A helical minibinder against a Bacillales PTS EIIA protein

The starting design was an 88-residue minibinder that laid two helices against its target, a PTS EIIA type-2 domain-containing protein from Bacillales.

Target sequence: MSAKTINGLVFDQDLIQLHARYDSREELIKSFGKMIEEKNYAKKGYTESLLQREIEYPTGINMGTIGIAIPHTNKEFVNETAIAVAVLDNSIEFEDMGGSDETVNAEIVMVLVVKNPKMHISFLKNLTSLFQEEKFVKRFQNATNPDEIEEILLKLL

Starting binder: SEKELIAILLSKGYHLLQKILLLHIQVGNHKKARKAVEKAFDKIQELYAKYFGEGSTNSENLEVVNFVYKEVKKLYDELMAEVEEILQ

The two are predicted to dock like this:
Amino acid sequence: MSAKTINGLVFDQDLIQLHARYDSREELIKSFGKMIEEKNYAKKGYTESLLQREIEYPTGINMGTIGIAIPHTNKEFVNETAIAVAVLDNSIEFEDMGGSDETVNAEIVMVLVVKNPKMHISFLKNLTSLFQEEKFVKRFQNATNPDEIEEILLKLL
Amino acid sequence: SEKELIAILLSKGYHLLQKILLLHIQVGNHKKARKAVEKAFDKIQELYAKYFGEGSTNSENLEVVNFVYKEVKKLYDELMAEVEEILQ
């Protein structure tokens, strides 16, 4: 089995890509969205909703230590709570979450498949403490297997 | 439609959470301001747990969704005013 569930969070190693390369944020979102729909972690329409929401409410964040993005959409499309992760060899431009004209060069993208709003808020609250610390950023970027990413994801929830 | 309005309001709520996250980053290690932001997150988390907890169908109820959105907006506005005063 390539997937397991811990405290209502699905850990599927197929959703964790180390040393990933994508040409654009749209390509990345379509690729992960398609996989998430095919695995039935989200309903049909999730990918389009994710793409549209990214246009309206961009998720690029400059943490100071690293650029990240956290594409997500409404819980109505979600069957199971999961977090998909791309640790990128090349950065991808995302629009700034704060609405500035500057783009964010995202090196880590976390596509959120979150059914439980409480878990969503825990993720947001913990995000700054994790990614503003250089040692945690290094752990994330230097991971050699999906298990290491899963350990970090548990700390975000 | 009612379903479309619910989706819009839930999405606007997530957008307010994004703004709070940005504020959390912006205040950095300013002790008082950071504590205010984290308290706002805690209050919103309690609100969502109360109304949108596991097994609840309230996220399909426009009246409840609208009420929760308005409460999140109020908490956000209060937070912005508090942080502005702290940092002035």
């Amino acid at each position: 089995m390539s997937a397991k569930t811990i405290n209502g969070l699905v850990f599927d190693q197929d959703l964790i890509q180390l040393h990933a390369r994508y040409d654009s944020r749209e390509e990345l979102i379509k690729s992960f969205g398609k996989m998430i729909e095919e695995k039935n972690y989200a309903k049909k329409g999730y990918t389009e909703s994710l793409l549209q929401r990214e246009i309206e409410y961009p998720t690029g964040i400059n943490m100071g230590t690293i650029g990240i993005a956290i594409p997500h959409t409404n819980k109505e499309f979600v069957n199971e709570t999961a977090i998909a992760v791309a640790v990128l060899d090349n950065s991808i431009e995302f629009e700034d979450m704060g609405g500035s004209d500057e783009t964010v060069n995202a090196e880590i993208v976390m596509v959120l498949v979150v059914k439980n709003p409480k878990m969503h808020i825990s993720f947001l609250k913990n995000l700054t403490s994790l990614f503003q610390e250089e040692k945690f950023v290094k752990r994330f970027q230097n991971a050699t297997n999906p298990d290491e990413i899963e350990e970090i994801l548990l700390k975000l929830l | 439609s009612e379903k479309e309005l619910i989706a819009i309001l839930l999405s606007k709520g997530y957008h307010l959470l994004q703004k709070i996250l940005l504020l959390h980053i912006q205040v950095g290690n300013h002790k008082k301001a950071r504590k205010a932001v984290e308290k706002a997150f805690d209050k919103i988390q309690e609100l969502y747990a109360k109304y949108f907890g596991e097994g609840s169908t309230n996220s399909e109820n426009l009246e409840v969704v609208n009420f929760v959105y308005k409460e999140v907006k109020k908490l956000y506005d209060e937070l912005m005013a508090e942080v502005e005063e702290i940092l002035q």

Helix 1 supplied most of the interface, with polar contacts to target R53 and H72 and nonpolar ones to M63, M97, I121 and L124. Helix 2 lay along the target helix that carries P117, I121 and K125. All structures here, and every gain, loss or lack of change in binding, were estimated by computation rather than measured. Each step made one substitution in the incumbent, the best design up to that point.

1. Q18E, in helix 1, greatly improved predicted binding and gave a new incumbent. The glutamine had hydrogen-bonded to target R53, H72 and the backbone of P58. Of those bonds the glutamate kept only the one to H72, and it still touched target M97. Elsewhere, binder L10 met target K75, and binder Y14 met target P117 and I121, while backbone bonds to target N74 disappeared. The local contacts alone did not explain the gain; a shift in seating may have contributed.

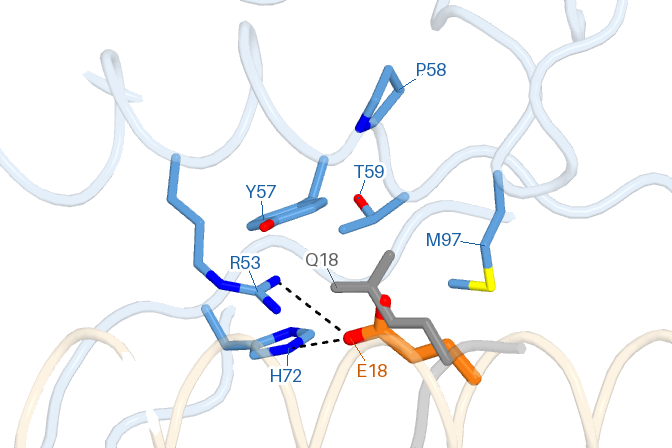
Q18E, with the old side chain in gray, the new one in orange, and target residues including R53, H72 and M97 in blue. Each close-up shows one of several predicted models, with close polar atoms joined by dashes; the text follows the consensus of the predictions, so the two can differ.

2. E18F made a far poorer predicted binder. No reliable pose emerged, so there were no new contacts to compare. A bulky ring probably fitted badly where the glutamate had bonded to target H72.

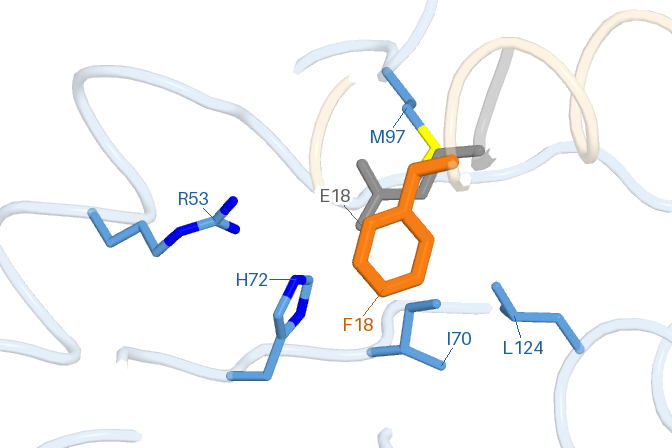
E18F among target R53, I70, H72, M97 and L124.

3. With E60Q, in a binder loop, predicted binding was reduced. The glutamate had formed a salt bridge with target K75, whereas the glutamine found no lasting partner. Since the two side chains are similar in size, the lost charge was the likely cause.

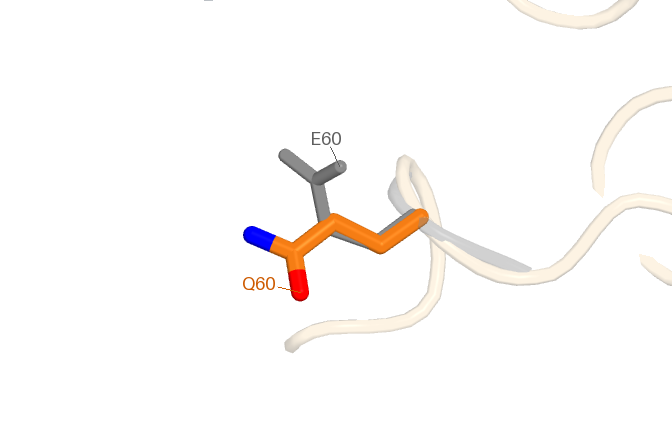
E60Q, with the old binder overlaid on the new pose and no target residue near enough to draw.

4. I25S, in helix 1, sharply reduced predicted binding. The isoleucine had rested against target M63 and Q132, and with serine the binder could not be placed with confidence. This suggested that a small hydroxyl group could not stand in for the missing nonpolar surface.

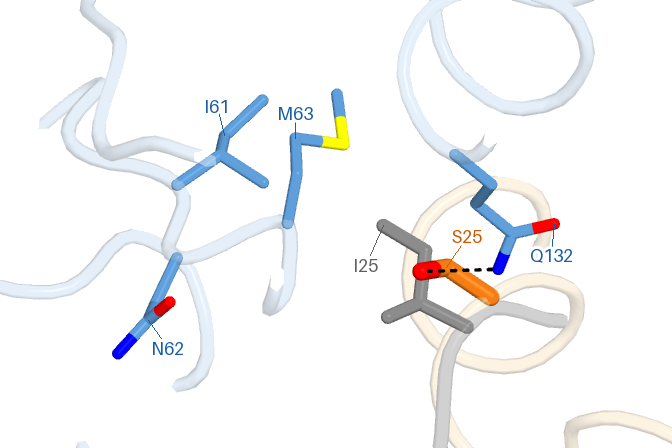
I25S beside target I61, N62, M63 and Q132.

5. The E18M variant was a much poorer predicted binder. Methionine reached target I70, M97 and L124 but gave up the hydrogen bond to H72. Together with the phenylalanine result, this suggested that large hydrophobic groups did not suit this partly polar site, even when they found neighbours.

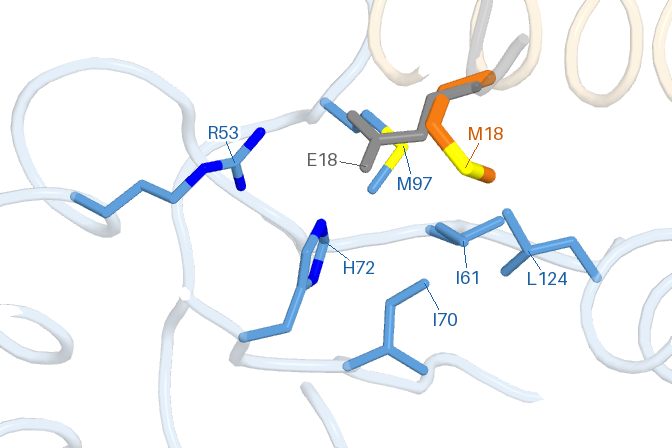
E18M with target residues including I70, H72, M97 and L124.

6. Predicted binding fell steeply with L10P. The leucine had lain against target K75 and P117, and the proline held neither contact. Binder Y14, I25 and Q45 also lost contacts. Proline lacks the backbone NH that a helix uses for hydrogen bonding, so it may have distorted helix 1.

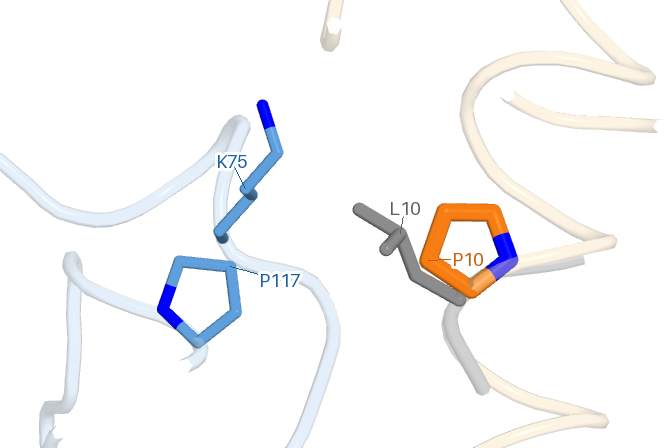
L10P next to target K75 and P117.

7. L17F, in helix 1, gave a better predicted binder, which became the incumbent. Leucine had touched only target I121, while the ring spanned I121, L124 and K125. Binder D42 lost its salt bridge to target K125, and binder Q45 its hydrogen bonds to target S122 and K125. Broader packing may have offset those losses, though the contacts did not establish that the ring itself was needed.

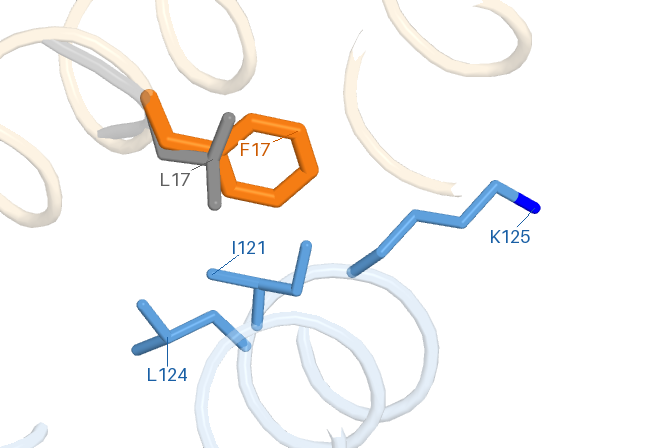
L17F against target I121, L124 and K125.

8. Y48E, in helix 2, greatly reduced predicted binding. Tyrosine had covered target P117, K118 and I121, but glutamate reached only P117. Binder L10 also lost its packing, and binder S11 a hydrogen bond to target R53. A short, charged side chain was probably a poor cover for this largely nonpolar patch, despite the lysine nearby.

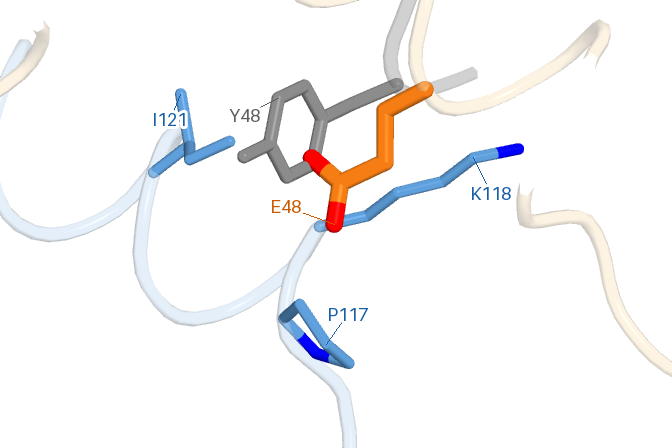
Y48E beside target P117, K118 and I121.

9. L22V improved predicted binding and was carried forward. In helix 1, the leucine had only grazed target I61, M97 and G98, whereas valine settled against M97 and G98. The shorter, branched side chain seemed to fit this target loop more closely.

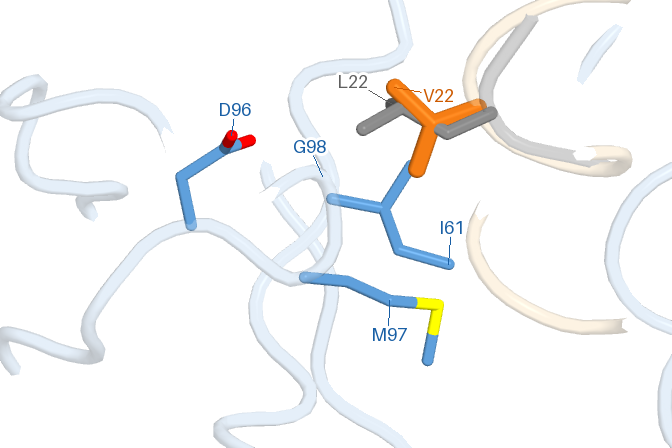
L22V near target I61, D96, M97 and G98.

10. E18G left predicted binding essentially unchanged, and the incumbent kept its glutamate. By now E18 formed a salt bridge with target R53 as well as its bond to H72; glycine lost both and merely brushed target M97. New contacts from binder A7, Y14 and K19 may have compensated. Avoiding an ill-fitting side chain here apparently mattered more than supplying a charge.

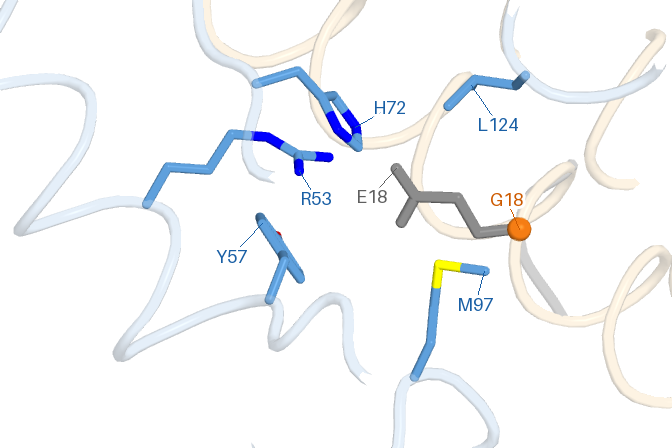
E18G with target R53, Y57, H72, M97 and L124.

11. R34V, in helix 2, made no appreciable difference to predicted binding and was not kept. Arginine had hydrogen-bonded to target Q132, while valine made no stable contact. Binder H24 and I25 also let go of that glutamine, which suggested that contacts with it contributed little.

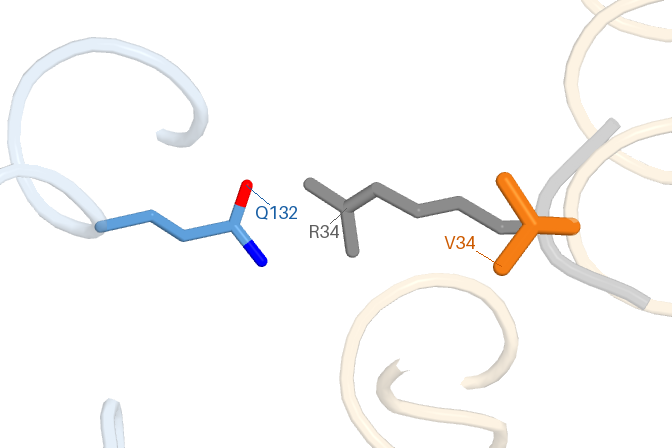
R34V and target Q132.

12. After A7L, early in helix 1, predicted binding was about the same, so the alanine stayed. It had scarcely reached target N74 and E76. Leucine leaned on both and added a backbone hydrogen bond with N74, but extra contact along this polar edge seemed to be worth little.

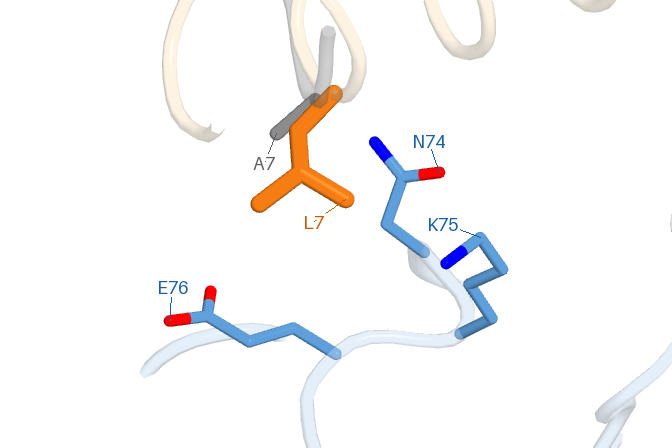
A7L alongside target N74, K75 and E76.

13. R34K was neither a better nor a poorer predicted binder, and the incumbent stood. Lysine preserved the positive charge but traded the hydrogen bond to target Q132 for a glancing contact, again suggesting that the bond was dispensable.

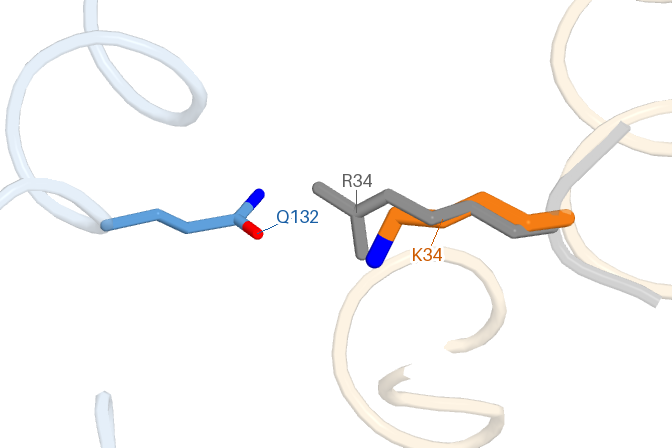
R34K near target Q132.

14. With F17A, predicted binding was roughly unchanged, and phenylalanine was retained. Alanine only skimmed target I121 and L124 and no longer reached K125. Binder E18 lost its salt bridge but gained contact with target L124, and binder L21 met target T128. Neighbours may have made up for the ring; size alone could not explain the results with leucine, phenylalanine and alanine.

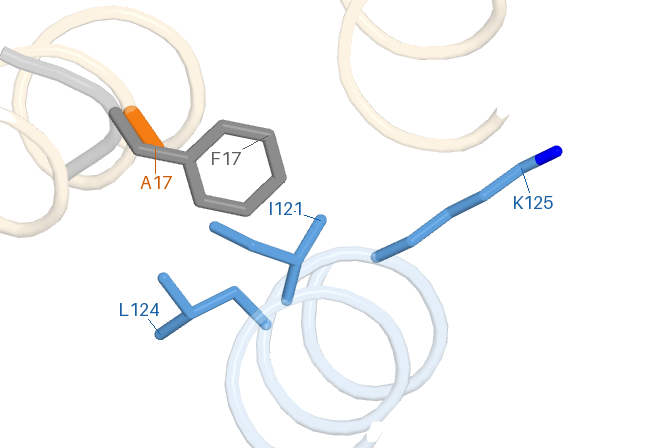
F17A facing target I121, L124 and K125.

15. The loop substitution E54D had no clear effect on predicted binding and was set aside. A faint contact with target N116 gave way to a faint one with K118, as might be expected on the fringe of an interface.

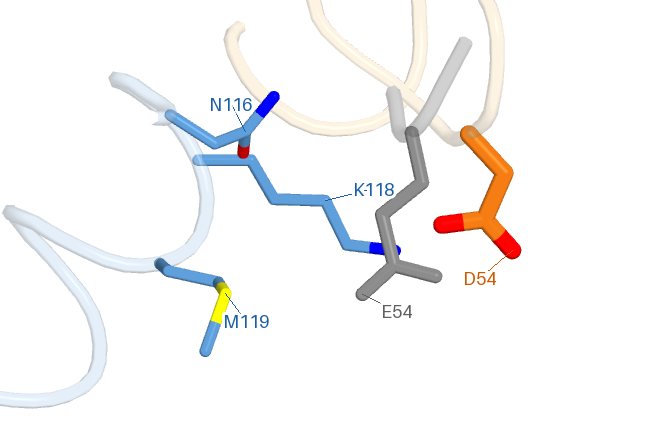
E54D near target N116, K118 and M119.

16. Predicted binding held steady with Y48F, leaving the incumbent in place. Phenylalanine covered target P117, K118 and I121 just as tyrosine had. Set beside Y48E, this pointed to the ring as the useful part and the hydroxyl as optional.

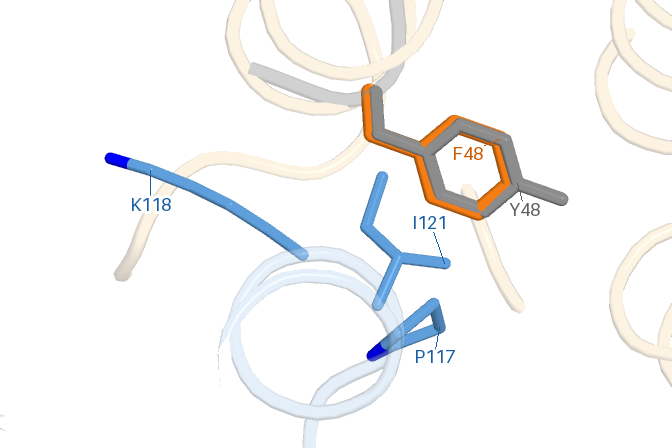
Y48F against target P117, K118 and I121.

17. R34F left predicted binding about where it was and was not adopted. The ring found no steady partner, and both this position and binder H24 lost their hydrogen bonds to target Q132. Charged, branched and aromatic side chains had all fared alike here.

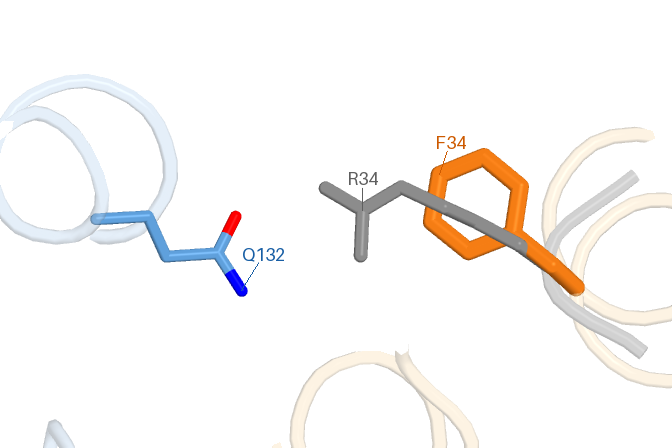
R34F with target Q132.

18. S59D, in a binder loop, gave a comparable predicted binder and did not displace the incumbent. Aspartate kept the serine's contacts with target K75 and P117 and added a salt bridge to K75. An exposed ion pair may gain little over the interactions with water that it replaces.

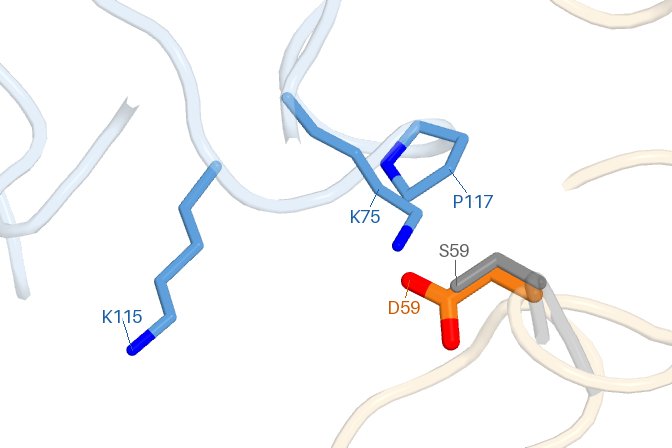
S59D beside target K75, K115 and P117.

The best design overall was the incumbent from step 9, carrying Q18E, L17F and L22V. It was a far better predicted binder than the start, and its interface was modelled with confidence.

Final binder: SEKELIAILLSKGYHLFEKILVLHIQVGNHKKARKAVEKAFDKIQELYAKYFGEGSTNSENLEVVNFVYKEVKKLYDELMAEVEEILQ

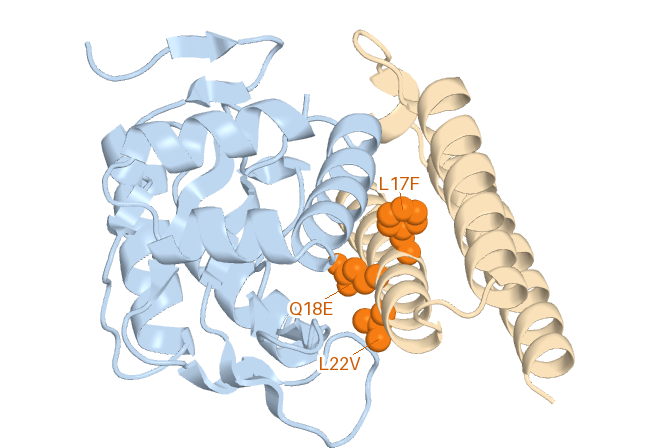
The final complex, with the target in pale blue, the binder in pale orange, and side chains that differ from the start as orange spheres.

Against this target, the predictions favored an intact helix 1 with well-fitted nonpolar side chains: binder L10 against target K75 and P117, a compact V22 against target M97 and G98, and I25 against target M63. On helix 2, they favored an aromatic ring at position 48 over target P117, K118 and I121. In the loop, they preferred an acid at binder position 60 to its amide.

At binder position 18, facing target R53 and H72, glutamate was preferred to glutamine, although glycine did about as well. At position 17, phenylalanine was preferred to leucine, although alanine later matched it. Binder positions 7, 34, 54 and 59 were indifferent to the substitutions tried. The choices to avoid, by these predictions, were a large hydrophobic side chain at 18, proline at 10, a small polar residue at 25, and an acid in place of the ring at 48.